User: The target is large ribosomal subunit protein eL38, and the binder is an antibody Fv. How does the starting design sit?

Target: MSRKITFNLVLHNNICICLSFLGPPEMPRQITEIKEFLMTARRKDAKSVKIKKNSDNVKFKVRCSKYLYTLVIQDKEKAEKLKQSLPPGLQVKELK

Starting design: VH: QVQLVQSGAEVKKPGSSVKVSCKASGGTFDDYVFSWVRQAPGQGLEYLGYIVPEDGSTNYNEKFKGRVTITADKSTSTAYMELSSLRSEDTAVYYCARDPQDILSPDYPVMVWGQGTMVTVSS VL: DVVMTQSPLSLPVTLGQPASISCRSSQSFPDEISGFFINWFQQRPGQSPRRLIYKASNRASGVPDRFSGSGSGTDFTLKISRVEAEDVGVYYCMQDFEDPDTFGQGTKLEIK

Model: All structures and binding effects here are inferred by computation, not measured. Numbering is sequential along each chain.

CDR-H3 lies along a target strand, where VH Gln101 and Ile103 pair with the backbone of Leu68 and VH Asp102 hydrogen-bonds to Thr70. Target Lys66 rests against VH Val33, Tyr50 and Val52 and forms a salt bridge with VL Asp101. VH Glu54 pairs with target Arg63, while VL also reaches target Met39, Arg43, Lys44, Tyr67 and Tyr69.

User: What does VH D102F do?

Model: It is expected to reduce affinity greatly. The aspartate hydrogen-bonds to both the backbone and side chain of target Thr70, which a phenyl ring cannot do. That loss may be the cause, though the variant has no reliable pose to inspect.

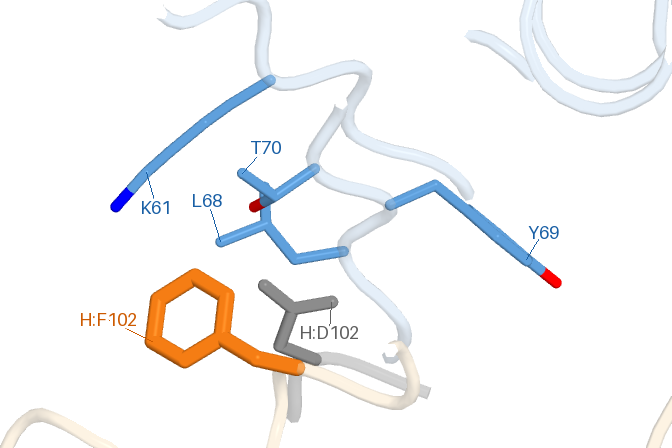
VH D102F laid onto the parent's pose near target Lys61, Leu68, Tyr69 and Thr70, with the old side chain gray, the new one orange and target residues blue. In every panel, a dashed line is a polar contact in that particular model; the description keeps to bonds found in a majority of the models.

User: And VL F37L?

Model: The predicted effect is neutral, so the parent stays. Phenylalanine lies against target Tyr69, whereas leucine only grazes it. The pose shifts, and gains such as a salt bridge from VH Asp55 to target Arg63 may offset contacts lost at target Ser65 and Arg43.

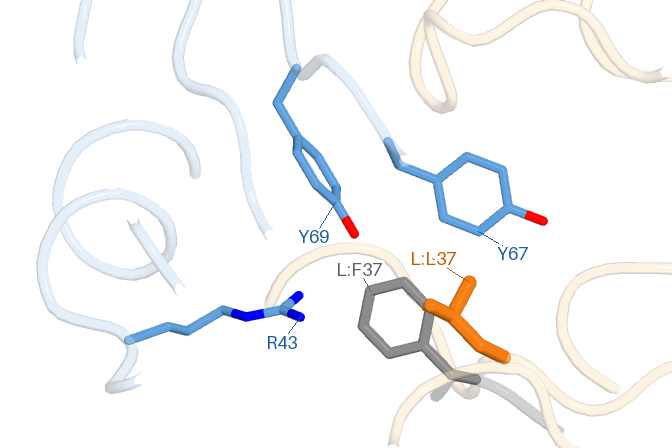
VL F37L with target Arg43, Tyr67 and Tyr69.

User: How does VH D102I fare?

Model: It is inferior to the parent by the score. This variant cannot be placed with confidence, but isoleucine also lacks a polar group for target Thr70, a plausible reason.

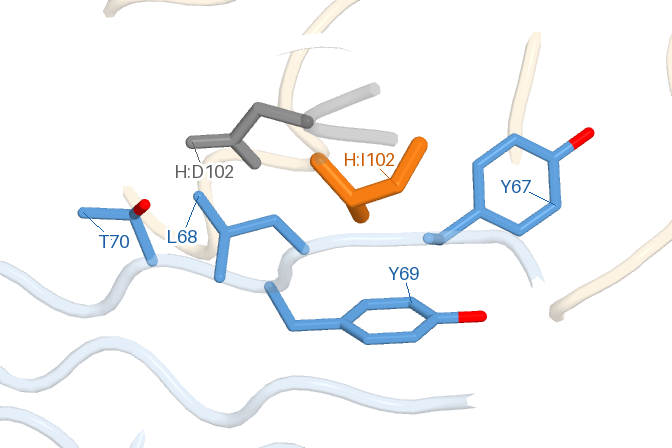
VH D102I beside target Tyr67, Leu68, Tyr69 and Thr70.

User: What about VH V33W?

Model: The predicted effect is negative. Valine sits against target Lys66, and the much larger tryptophan may not fit there. With no dependable pose, crowding remains a guess.

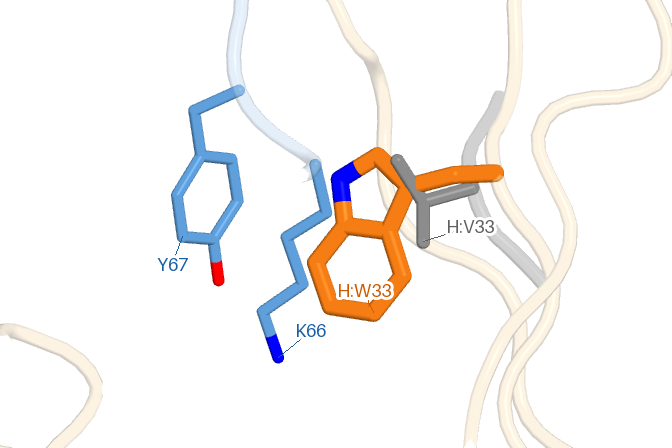
VH V33W laid onto the parent's pose, with target Lys66 and Tyr67.

User: What happens with VH L104T?

Model: This mutation is expected to enhance affinity, and the variant becomes the parent. Threonine keeps leucine's contact with target Tyr69 and adds a hydrogen bond to the backbone of target Thr70, while VH Asp102 loses its own bond to that backbone. VH Ile103 also gains contact with target Tyr67. A compact side chain that both packs and hydrogen-bonds seems to suit this strand.

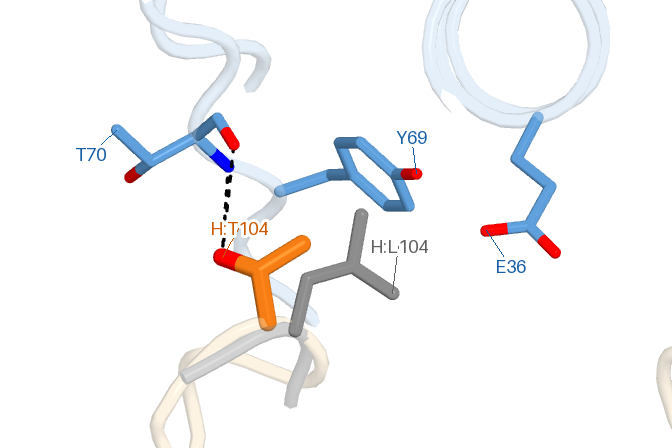
VH L104T with target Glu36, Tyr69 and Thr70.

User: And VL F36K together with VL E98S?

Model: The pair is superior by the score, and both are carried forward. VL Phe36 rests on target Glu36 and Tyr69, which the lysine only brushes, and VL Ser98 gives up the glutamate's salt bridge to target Lys44. Elsewhere, VH Val33 and Asp99 pick up target Tyr67, and VL Glu32 meets target Lys35. A positive charge near target Glu36 may help, but neither mutation can be credited alone.

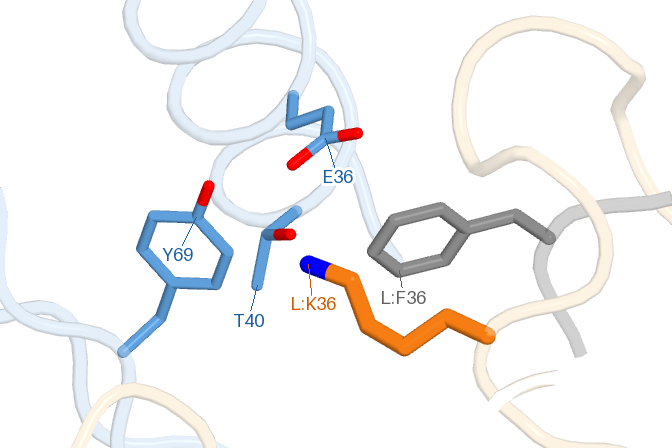
VL F36K with target Glu36, Thr40 and Tyr69.

User: What does VH D99L do?

Model: Its predicted effect is positive, making this the new parent. The aspartate's hydrogen bond to target Tyr67 disappears, and leucine makes no lasting target contact. VH Val33 also loses target Tyr67, and VL Glu32 loses target Met39. The contacts do not explain the gain.

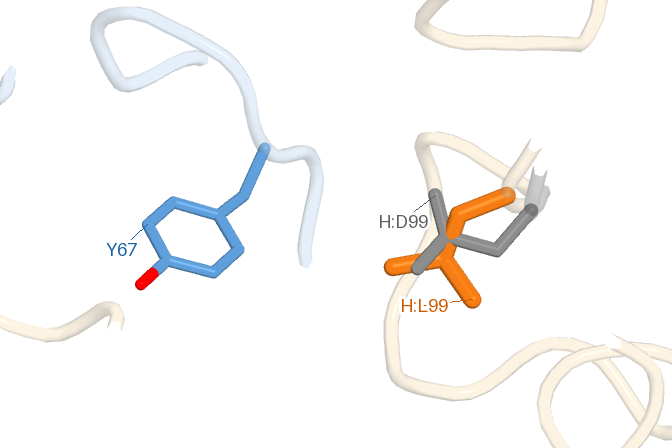
VH D99L beside target Tyr67.

User: How about VH Q101D?

Model: It is expected to reduce affinity. Aspartate preserves the contacts with target Leu68 and turns a hydrogen bond to target Arg63 into a salt bridge. However, VH Ile103 comes away from target Tyr67, and VL Ile33 from target Glu36. The shorter side chain may make its charge pair at the expense of packing elsewhere.

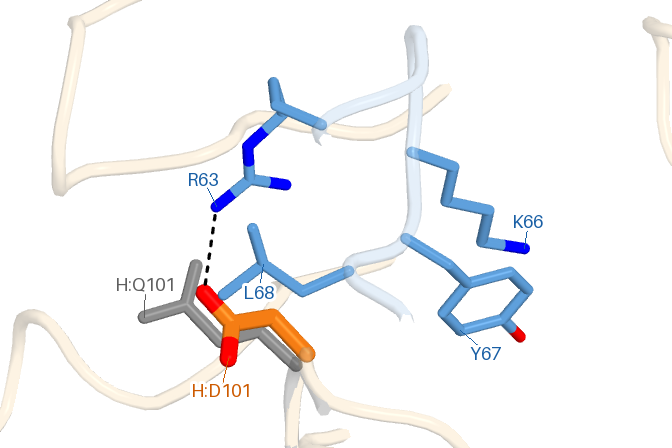
VH Q101D with target Arg63, Lys66, Tyr67 and Leu68.

User: What does VH D102F do in the current parent?

Model: The variant is far inferior by the score. Phenylalanine still lies against target Leu68 but loses the hydrogen bond to Thr70. The pose shifts, and although new contacts form, VH Thr104 loses both its packing against target Tyr69 and its bond to the Thr70 backbone. The aspartate appears to help hold the loop in position.

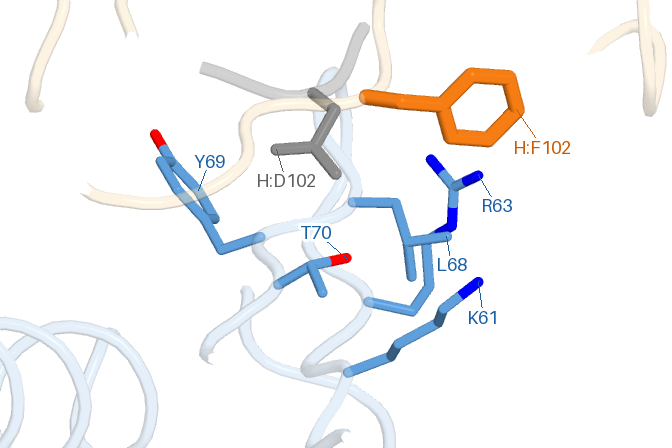
VH D102F with target Lys61, Arg63, Leu68, Tyr69 and Thr70.

User: And VL D99S?

Model: Affinity is expected to stay about the same, and the parent is kept. The aspartate only skims target Ser65, and serine has no stable partner, so little seems at stake. VH Tyr50 gains a hydrogen bond to the backbone of target Lys66 without evident benefit.

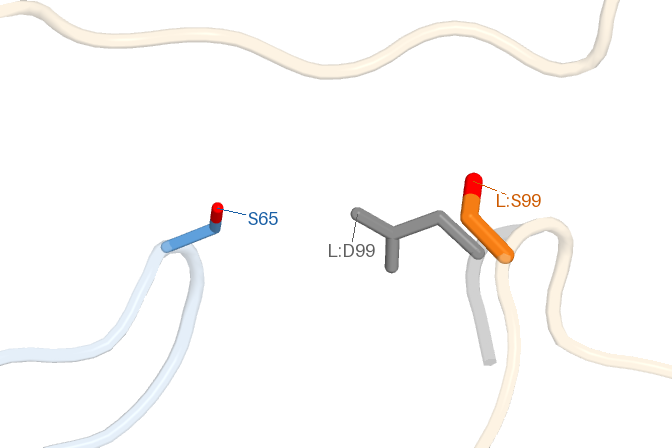
VL D99S beside target Ser65.

User: What comes of VH S57D?

Model: The predicted effect is negative. Serine lightly touches target Lys47 and Ser65, while aspartate forms a salt bridge with Lys47. Other contacts appear too, but the parent's salt bridge from VL Lys36 to target Glu36 is lost, as are the contacts of VL Phe97 with target Arg43 and VH Ile103 with target Tyr67. Those losses may outweigh the gains.

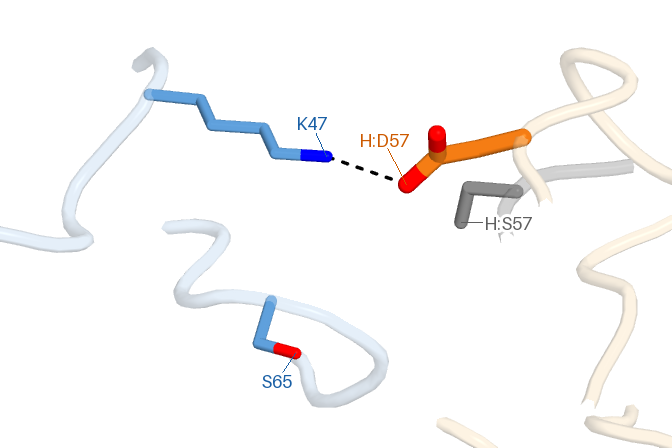
VH S57D with target Lys47 and Ser65.

User: What about VH Y50Q with VL I33K?

Model: Together they are expected to reduce affinity sharply. VH Tyr50 covers target Ser65 and Lys66, which glutamine scarcely reaches. VL Ile33 presses against target Glu36 and Met39, whereas lysine only grazes Glu36. VH Val33 loses target Lys66 as well. Thinner packing at both patches is the likely cause, though each mutation's share is unknown.

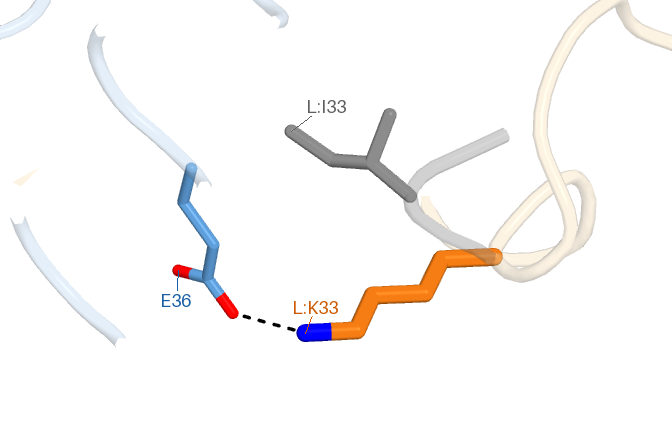
VL I33K near target Glu36, with the parent laid onto the variant's pose.

User: And VH T104L with VL E32Y?

Model: The predicted effect is strongly negative. Leucine retains contact with target Tyr69 but drops the bond to the Thr70 backbone, which VH Asp102 regains. VL Tyr32 trades the glutamate's salt bridge with target Lys35 for packing against Met39, while VL Ile33 loses target Met39 and VL Lys36 loses its bridge to target Glu36. Undoing VH L104T probably contributes, but the two effects cannot be separated here.

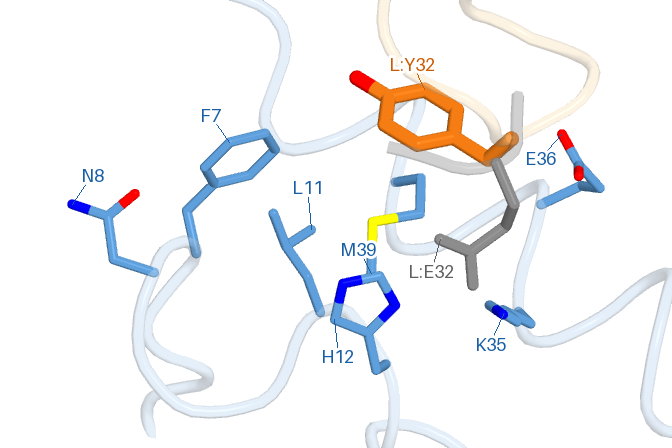
VL E32Y with target residues including His12, Lys35, Glu36 and Met39.

User: How does VL D31Q compare?

Model: It is about level by the score and is not carried forward. Neither side chain holds a steady target contact, which fits that result. VH Tyr50 again gains a bond to the backbone of target Lys66.

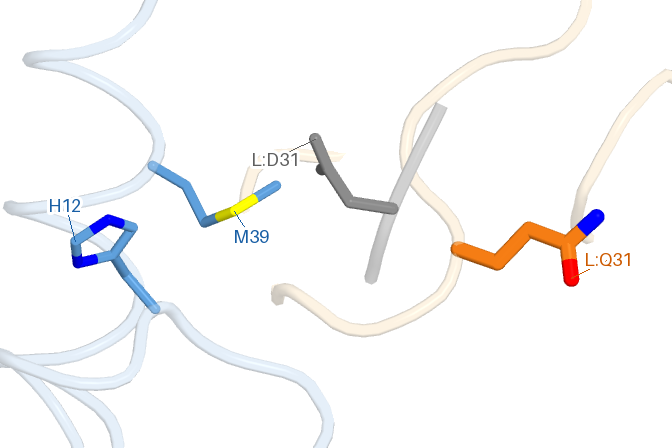
VL D31Q with target His12 and Met39.

User: What does VH D102I do in this parent?

Model: It is expected to reduce affinity greatly. Here the aspartate contacts target Leu68 and hydrogen-bonds to Thr70. No trustworthy pose emerges with isoleucine, but the result again suggests that a hydrophobic side chain cannot replace that bond.

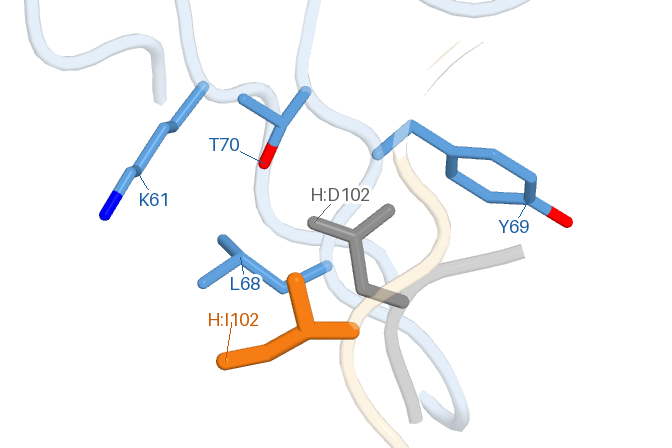
VH D102I with target Lys61, Leu68, Tyr69 and Thr70.

User: And VH T104Q?

Model: By the score, it is far inferior. Like threonine, glutamine contacts target Tyr69 and bonds to the Thr70 backbone, and contacts are even added elsewhere, including a salt bridge from VH Asp102 to target Lys61. The contacts leave the drop unexplained. A longer, more flexible side chain may cost more to hold in place.

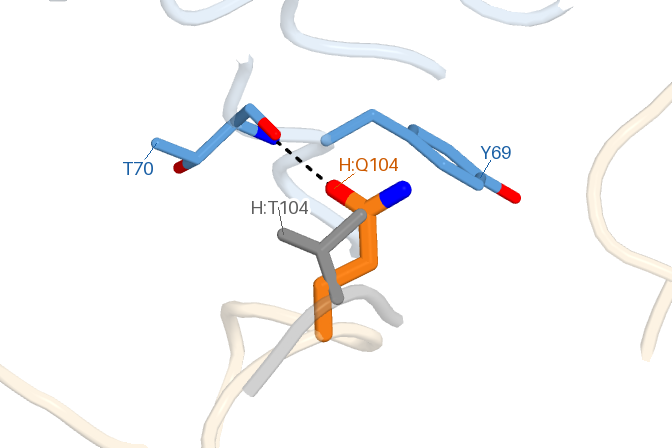
VH T104Q with target Tyr69 and Thr70.

User: Which design is best overall?

Model: It is the parent carrying VH D99L, VH L104T, VL F36K and VL E98S. It is far superior to the starting design by the score, and its interface is predicted with confidence.

Final design: VH: QVQLVQSGAEVKKPGSSVKVSCKASGGTFDDYVFSWVRQAPGQGLEYLGYIVPEDGSTNYNEKFKGRVTITADKSTSTAYMELSSLRSEDTAVYYCARLPQDITSPDYPVMVWGQGTMVTVSS VL: DVVMTQSPLSLPVTLGQPASISCRSSQSFPDEISGKFINWFQQRPGQSPRRLIYKASNRASGVPDRFSGSGSGTDFTLKISRVEAEDVGVYYCMQDFSDPDTFGQGTKLEIK

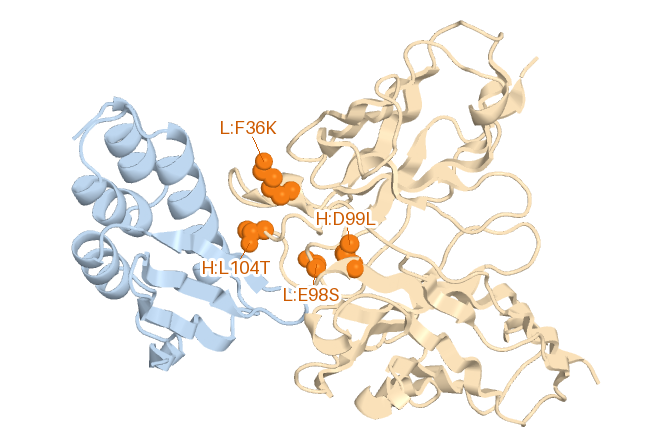
The whole final complex, with the target pale blue, the binder pale orange and side chains that differ from the start as orange spheres.

User: What does this target want from a binder?

Model: The predictions favor a CDR-H3 paired with the target strand from Leu68 to Thr70. That means glutamine over aspartate at VH 101, a hydrogen-bonding aspartate at VH 102, and compact, polar threonine over leucine or glutamine at VH 104, with VH Ile103 lying against target Tyr67 and Tyr69. Leucine is favored over aspartate at VH 99 for unclear reasons.

Around that core, the favored model surrounds target Lys66 with small VH Val33, aromatic VH Tyr50 and acidic VL Asp101. On the target helix, VL Glu32 and Lys36 complement Lys35 and Glu36, while hydrophobic VL Ile33 meets Met39, although the evidence for these helix contacts comes from paired mutations.

The predictions argue against hydrophobic replacements at VH 102, great bulk at VH 33, and new salt bridges that come at the cost of existing contacts.